Biochemist: What are the two sequences?

Structural biologist: The target is a Variovorax protein annotated as required for attachment to host cells, possibly just one domain of it: MKSQWIVVANASLARIFRQARHGGLEPVEALTHAQSRMHPSELAENDQGGGERDHHDDRFEARNDIRRKEHVRFARALADRLDKGLAAHEFDSLTILAAKPFLGELRQQLSEAVSARIGVALNNDFTALTAADLAQRLQALHATGGVEMHGAS

The starting binder is a 63-residue minibinder: SRDEELLARLRREFEEILATEPGAEAFDKAWAKLVEFAKKAPGIESARLVMNGDSVELEIKPV

A model of the two together, with the target as the first chain:
Amino acid sequence: MKSQWIVVANASLARIFRQARHGGLEPVEALTHAQSRMHPSELAENDQGGGERDHHDDRFEARNDIRRKEHVRFARALADRLDKGLAAHEFDSLTILAAKPFLGELRQQLSEAVSARIGVALNNDFTALTAADLAQRLQALHATGGVEMHGAS
Amino acid sequence: SRDEELLARLRREFEEILATEPGAEAFDKAWAKLVEFAKKAPGIESARLVMNGDSVELEIKPV
């Protein structure tokens, strides 16, 4: 039985679907890593409201380091989940739709076994689409070529 | 504490969704609720929703 998983993700959200017959999408799992988004953005706004700092660049750099580390942690968690799904025979093939630079980070974390199952990987942040809208976009992607090289640069 | 009250409210709303919706619709509504809640509740590090048959399971990891 061939089963495809569809992963849509950005640096803080991921949604995993199983593609049903007729092209519909059934949810498998969804993950949010609130630290990827809330921690840096919320702290920066609150601190800036408190007054001028001569060290704004230093605080900006520290905030970016924390954010980057949380994005890496999320990519690892998602990669581990895909490893478990493959080991449990939950999918045979995988489509990944994720915004850069998170797509690049995720691909670095994926095992060779999971990477070998990727049919399509595209630089798109579709995390806000409904399942119905996503299914329509997948139909359009299949019509334009599901085997084209991934030019995520 | 306030974080405990917010989490209890989230879990109660989650249970209400499960009581009134079938699996996939419950998942979608629960996810939308969780995403909005996470924006307002800084005590959550990460969360997962898992579809298990027709049931929806919620895992929350606090900060």

Biochemist: Where do they meet?

Structural biologist: The binder's first strand pairs with the target's strand around Val28 to Thr32, through backbone hydrogen bonds from binder Ala47, Leu49 and Met51. From the binder's second helix, Phe27 rests on target Pro27, Glu29 and Ala30, while Trp31 covers target Leu13, Arg15 and Ala30 to Thr32. Every structure and binding outcome here is a computational prediction, with nothing measured.

Biochemist: Each round edits the reference, meaning the best binder so far. What do p.Ser46Asp and p.Val63His do?

Structural biologist: Predicted affinity is lower. Binder Asp46 hydrogen-bonds to target His33, which serine only brushed, while His63 loses valine's faint contact with target Gln35. The contacts don't explain the decline, and the starting design remains the reference.

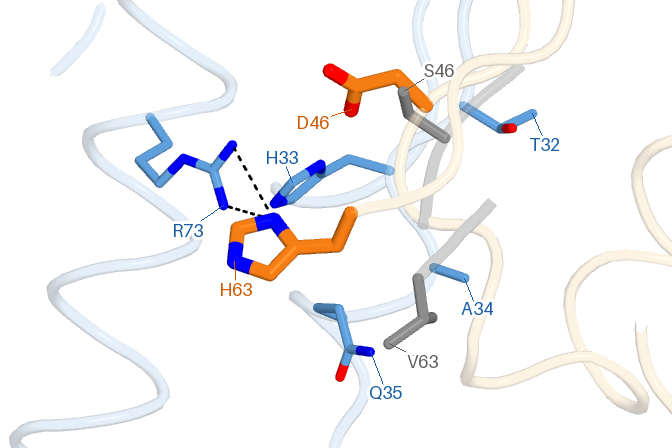
Edits p.Ser46Asp and p.Val63His near target His33 and Gln35, with old side chains gray, new ones orange and target residues blue. Throughout, dashed lines are the polar contacts of just the one model drawn; the text counts only contacts that most of the models share.

Biochemist: What about p.Trp31Thr with p.Ala38Gln, both in the second helix?

Structural biologist: The pair is predicted to strengthen binding. Binder Thr31 covers less than tryptophan, keeping target Arg15 and Ala30. Binder Gln38 reaches farther than alanine, hydrogen-bonding to target Thr32 and packing against Ala34. Binder Asp28 also gains contacts with target Thr130 and Ala131, and binder Val35 with target Leu13, although binder Glu45 loses its salt bridge to target Arg73. Perhaps shedding the bulky ring lets the helix settle, but either edit could be responsible. Both enter the reference.

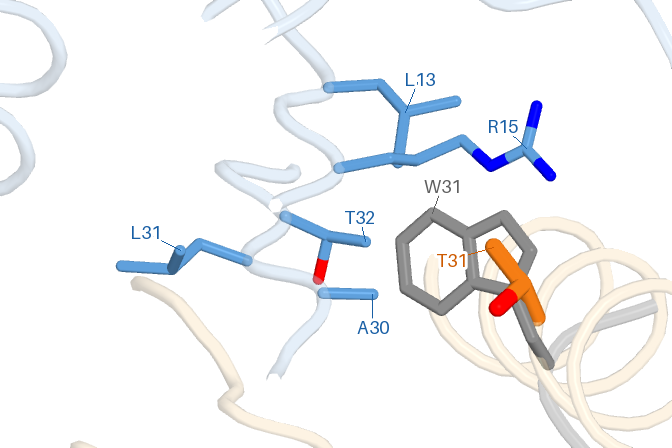
Edit p.Trp31Thr beside target Leu13, Arg15 and Ala30 to Thr32.

Biochemist: And p.Lys39Glu with p.Leu49Ile?

Structural biologist: Predicted affinity is much lower, so neither stays. Binder Glu39 forms a salt bridge with target Arg37, which lysine only grazed, and Ile49 keeps the backbone bond to target Ala30. Those contacts don't account for the loss. Isoleucine's branching close to the backbone might disturb the binder's own packing.

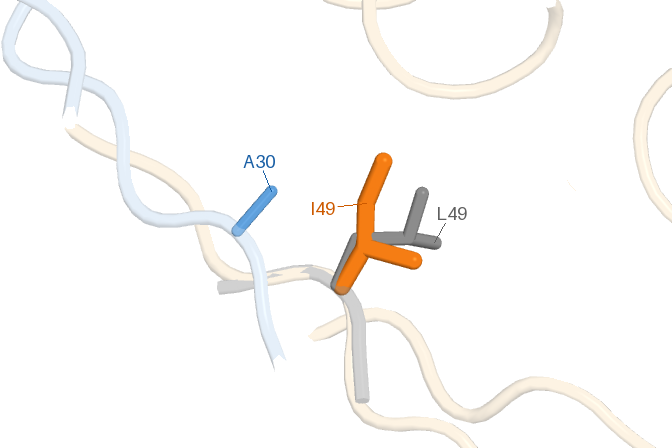
Edit p.Leu49Ile opposite target Ala30.

Biochemist: Along the pairing strand, how do p.Val50Pro and p.Met51Lys fare?

Structural biologist: They are expected to reduce affinity sharply and are dropped. Binder Val50 lay against target Glu29, which proline hardly reaches, whereas Lys51 retains methionine's contacts with target Pro27 and Val28. Proline lacks an amide hydrogen and fits strands poorly, making it the likelier cause, though it isn't tested alone.

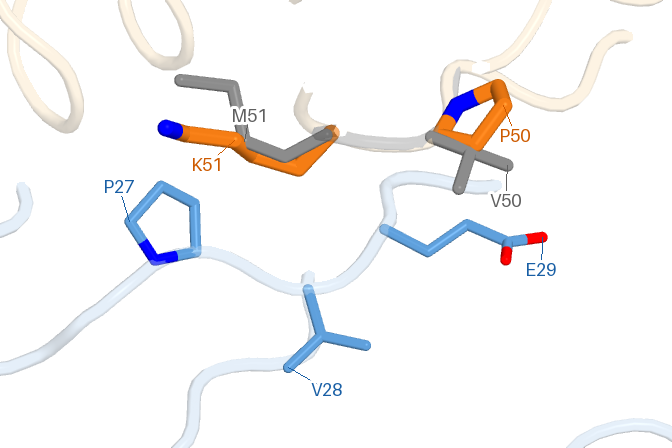
Edits p.Val50Pro and p.Met51Lys along target Pro27, Val28 and Glu29.

Biochemist: What happens with p.Phe27Thr and p.Lys39Trp?

Structural biologist: Together they are predicted to be strongly deleterious. Binder Phe27 spanned target Pro27, Glu29 and Ala30, and threonine reaches only Pro27. Binder Trp39 now leans on target Arg37, but that apparently cannot replace the ring's broad coverage. The reference stands.

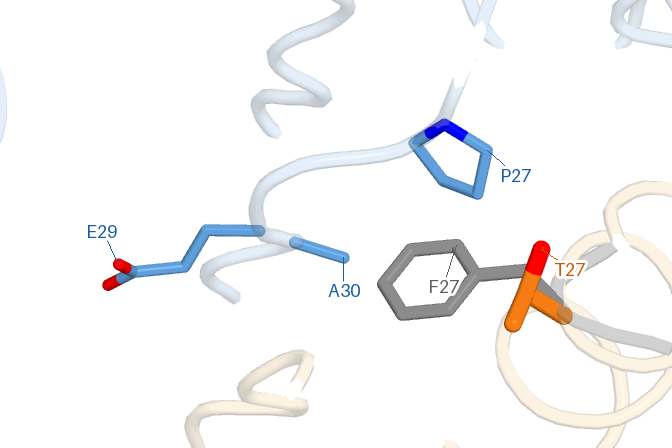
Edit p.Phe27Thr near target Pro27, Glu29 and Ala30.

Biochemist: Suppose the edits are p.Leu34Gln and p.Ala47Asp?

Structural biologist: Predicted affinity falls steeply, and both are discarded. In the reference, binder Leu34 and Ala47 meet target Thr32, through packing and a backbone bond respectively. The variant has no reliable modelled position on the target, so its contacts are unknown. Polar groups may be costly where helix and strand close around that threonine.

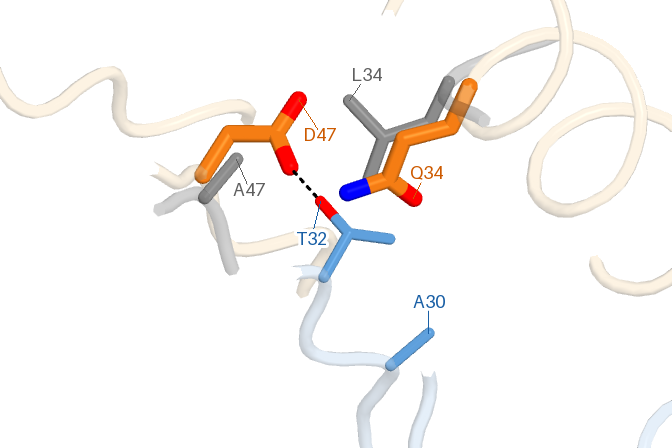
Edits p.Leu34Gln and p.Ala47Asp near target Ala30 and Thr32.

Biochemist: How about p.Ser46Asp again, now with p.Leu49Lys?

Structural biologist: This is predicted to weaken binding greatly, and the reference is unchanged. Binder Ser46 skimmed target Thr32 and His33, and Leu49 bonded to the backbone of target Ala30. Again the binder cannot be placed with confidence. Asp46 allowed a bound model earlier, so I suspect the charge at 49.

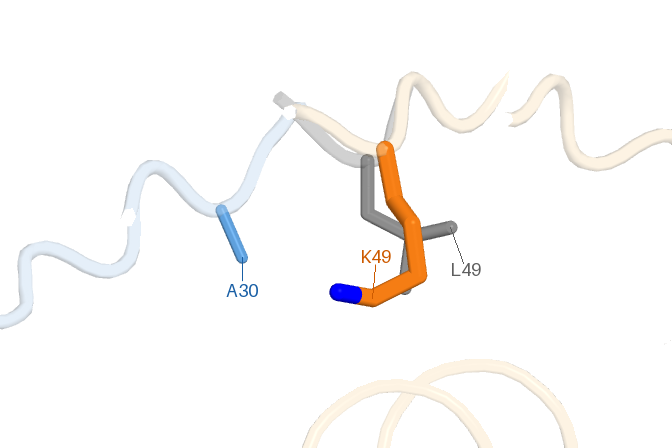
Edit p.Leu49Lys opposite target Ala30.

Biochemist: What comes of p.Thr31Ile with p.Gln38Ala?

Structural biologist: They are expected to reduce affinity substantially. Binder Ile31 adds target Leu13 to threonine's contacts, but Ala38 gives up glutamine's hydrogen bond and packing with target Thr32. Both designs with alanine at 38 trail the reference, suggesting that glutamine helps, though both also have a larger residue at 31. Thr31 and Gln38 stay.

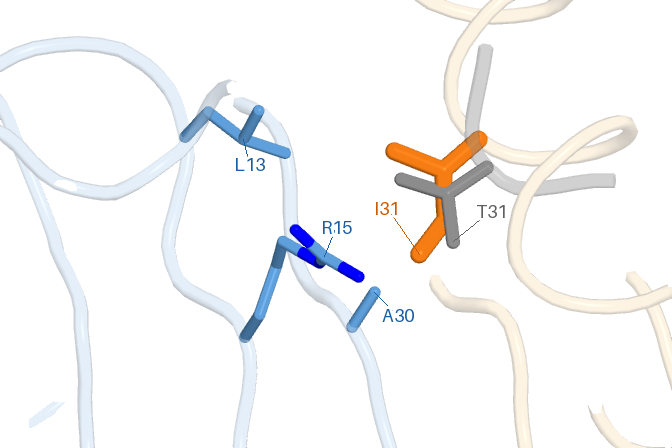
Edit p.Thr31Ile beside target Leu13, Arg15 and Ala30.

Biochemist: And the conservative pair p.Arg48Lys and p.Val63Ile?

Structural biologist: These are predicted to be deleterious and aren't kept. Like arginine, binder Lys48 forms a salt bridge with target Glu29 and packs against Leu31, and it avoids the close approach to positively charged target Arg81. Binder Ile63 loses a marginal contact with target Gln35. Nothing there clearly explains the result.

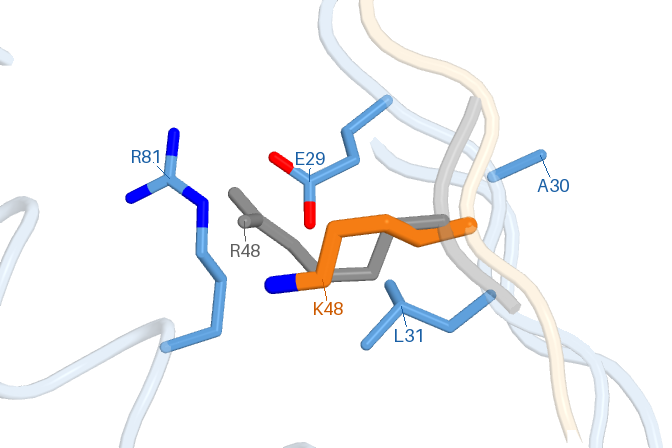
Edit p.Arg48Lys among target Glu29, Leu31 and Arg81.

Biochemist: What do p.Phe27Tyr and p.Glu45Phe give?

Structural biologist: A far lower predicted affinity, so both go. Binder Tyr27 keeps the ring's contacts, adds target Phe17 and hydrogen-bonds to the backbone of target Glu29. However, binder Phe45 loses glutamate's packing on target His33 and its backbone bonds to His33 and Ala34. That end of the strand pairing may be loosening, which leaves tyrosine's own effect unclear.

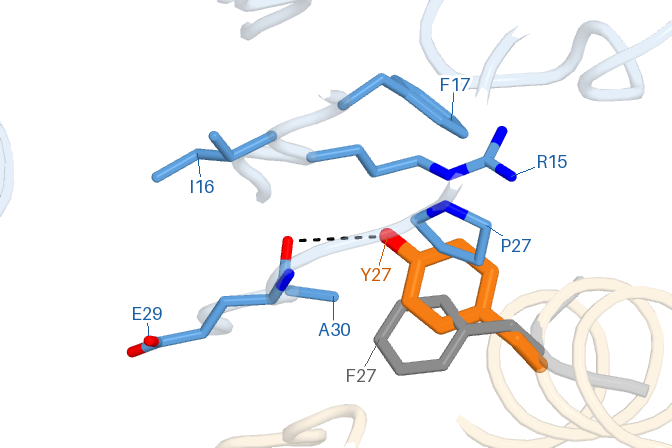
Edit p.Phe27Tyr near target Phe17, Pro27, Glu29 and Ala30.

Biochemist: Back in the helix, what about p.Asp28Leu and p.Lys39Tyr?

Structural biologist: Binding is predicted to weaken markedly. Binder Asp28 made a salt bridge with target Arg15 and a hydrogen bond to the backbone of target Ala131. Leucine packs against both and bonds to Arg15 through its backbone, but cannot pair charges. Binder Tyr39 only skirts target Arg37, and binder Glu45 loses its backbone bond to target Ala34. The missing carboxylate is a plausible cause. The reference holds.

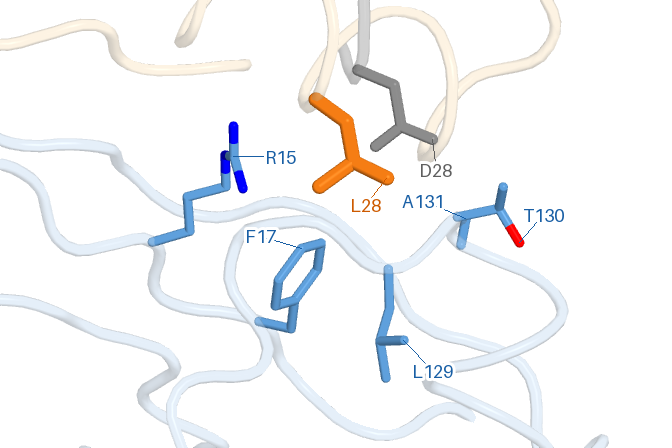
Edit p.Asp28Leu beside target Arg15, Thr130 and Ala131.

Biochemist: How do p.Phe27His and p.Ala47Trp compare?

Structural biologist: They are predicted to be highly deleterious and are set aside. The smaller, more polar binder His27 loses target Ala30. Binder Trp47 keeps its backbone bond and packs on target Ala30 and Thr32, while binder Leu34 loses contact with that threonine, as though crowded out by the indole.

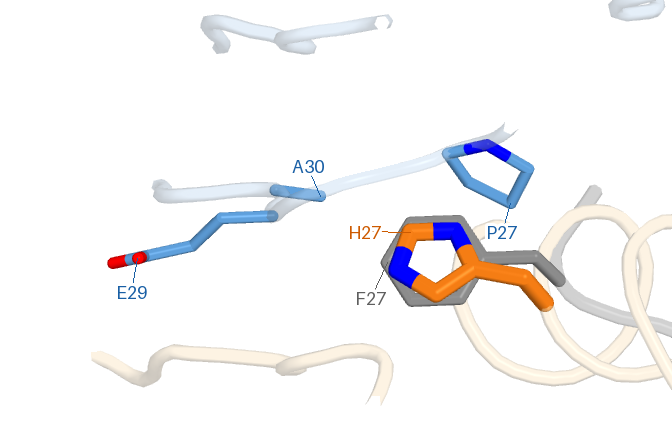
Edit p.Phe27His near target Pro27, Glu29 and Ala30.

Biochemist: And p.Phe27Ala with p.Arg48Asn?

Structural biologist: Predicted affinity drops a long way, so neither is retained. Binder Ala27 touches only target Pro27. Binder Asn48 still lies against target Leu31 but, short and uncharged, loses the salt bridge to target Glu29. Both edits withdraw contacts from that glutamate, so both may contribute.

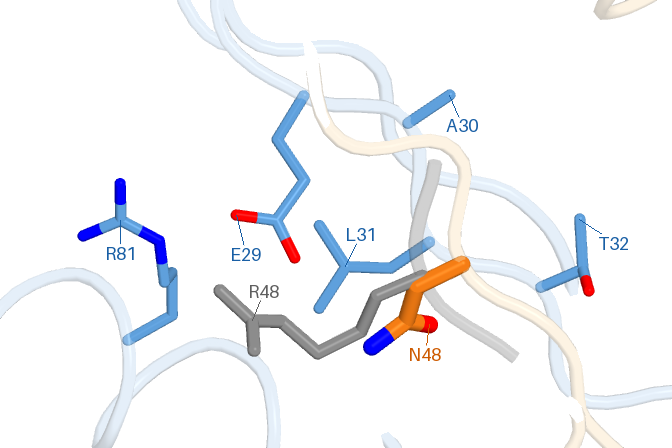
Edit p.Arg48Asn among target Glu29, Leu31 and Arg81.

Biochemist: What is the outcome for p.Thr31Val and p.Leu49Asp?

Structural biologist: They are expected to reduce affinity severely and are rejected. Binder Thr31 touched target Arg15 and Ala30, and Leu49 paired with Ala30, but the variant yields no trustworthy bound arrangement. Valine is about threonine's size, so suspicion falls on Asp49. Both charged replacements there coincide with an uncertain complex, suggesting a need for a nonpolar side chain.

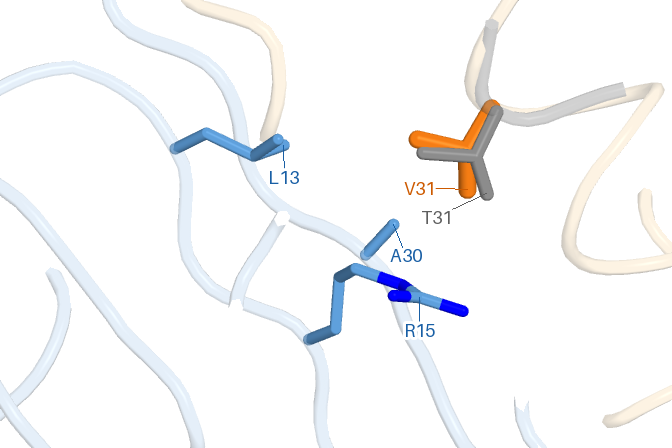
Edit p.Thr31Val, with the variant laid onto the reference's pose, near target Leu13, Arg15 and Ala30.

Biochemist: What about p.Gly43Asn and p.Asn52Lys?

Structural biologist: Predicted affinity is higher, and both join the reference. Neither binder position, 43 in a loop or 52 in the first strand, contacts the target consistently before or after. The contacts offer no explanation, though an effect on the binder's shape or charge is possible.

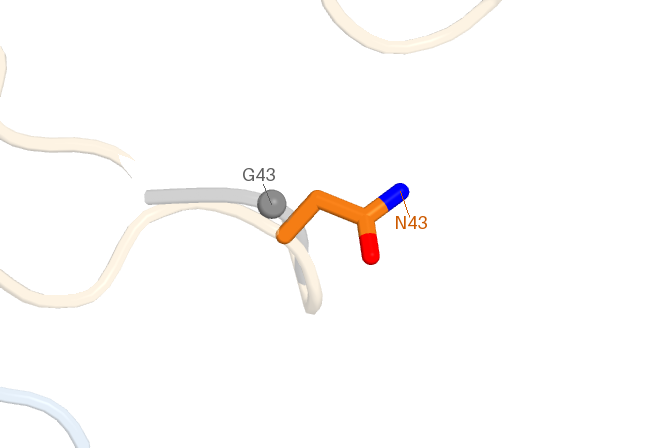
Edit p.Gly43Asn, with no target residue close enough to draw.

Biochemist: And p.Pro42Ser with p.Val56Ala?

Structural biologist: They are expected to enhance affinity and are carried forward. Binder Ser42, in the loop, loses proline's glancing contact with target His39, and position 56, in the second strand, has no lasting target contact either way. Elsewhere, binder Phe27 gains target Arg15 and Phe17, and binder Thr31 trades target Ala30 for Leu13. One or both edits may indirectly reseat the helix.

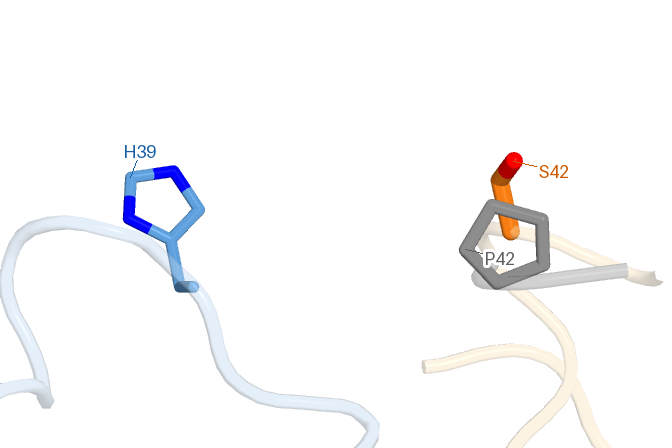
Edit p.Pro42Ser near target His39.

Biochemist: How do p.Phe27Arg and p.Val50Ile turn out?

Structural biologist: The pair is predicted to weaken binding considerably and is dropped. Binder Ile50 rests on target Glu29 as valine did. Binder Arg27, however, keeps only target Pro27, and binder Thr31 loses its contact with target Leu13 and its hydrogen bond to Arg15. A flexible cation near that target arginine probably substitutes poorly for a flat ring.

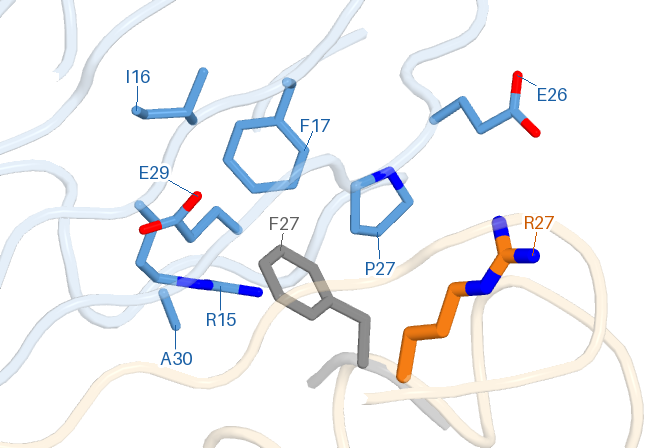
Edit p.Phe27Arg near target Arg15, Phe17, Pro27, Glu29 and Ala30.

Biochemist: What about p.Ala24Lys with p.Ala47Val?

Structural biologist: Predicted affinity is much lower, so the reference stays. Binder Lys24 packs on target Pro27, which alanine just grazed, and Val47 preserves the backbone bond to target Thr32. Yet binder Phe27 and Thr31 lose their packing and hydrogen bond, respectively, with target Arg15. Extra bulk at either edited position could be shifting the helix.

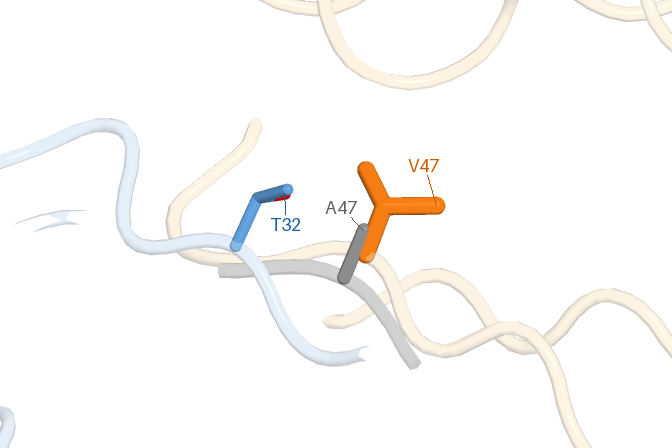
Edit p.Ala47Val opposite target Thr32.

Biochemist: Which design is best overall?

Structural biologist: The one carrying p.Trp31Thr, p.Ala38Gln, p.Pro42Ser, p.Gly43Asn, p.Asn52Lys and p.Val56Ala. Its predicted affinity is much higher than at the start, and its interface is modelled confidently: SRDEELLARLRREFEEILATEPGAEAFDKATAKLVEFQKKASNIESARLVMKGDSAELEIKPV

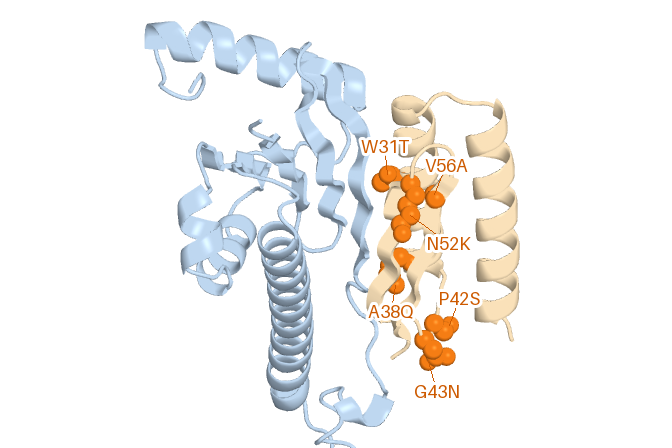
The final complex, with the target pale blue, the binder pale orange and side chains that differ from the start as orange spheres.

Biochemist: So what does this target want from a binder?

Structural biologist: The predictions favor a strand and a helix working together, although paired edits leave individual preferences as inferences. On the strand, binder Glu45, Ala47, Leu49 and Met51 make backbone bonds to target Ala34, Thr32, Ala30 and Val28. The favored side chains are small at 47, leucine at 49 and arginine at 48, facing target Glu29.

On the helix, they favor binder Phe27 across the patch around target Phe17 and Pro27, acidic Asp28 and compact, polar Thr31 at target Arg15, nonpolar Leu34 and Val35 against target Thr32 and Leu13, and Gln38 hydrogen-bonding to target Thr32.

They argue against proline in the pairing strand, charge at binder 49, bulk or charge at 47, and losing the phenyl ring at 27. An added contact is a poor guide by itself, since many designs gain one and still have lower predicted affinity.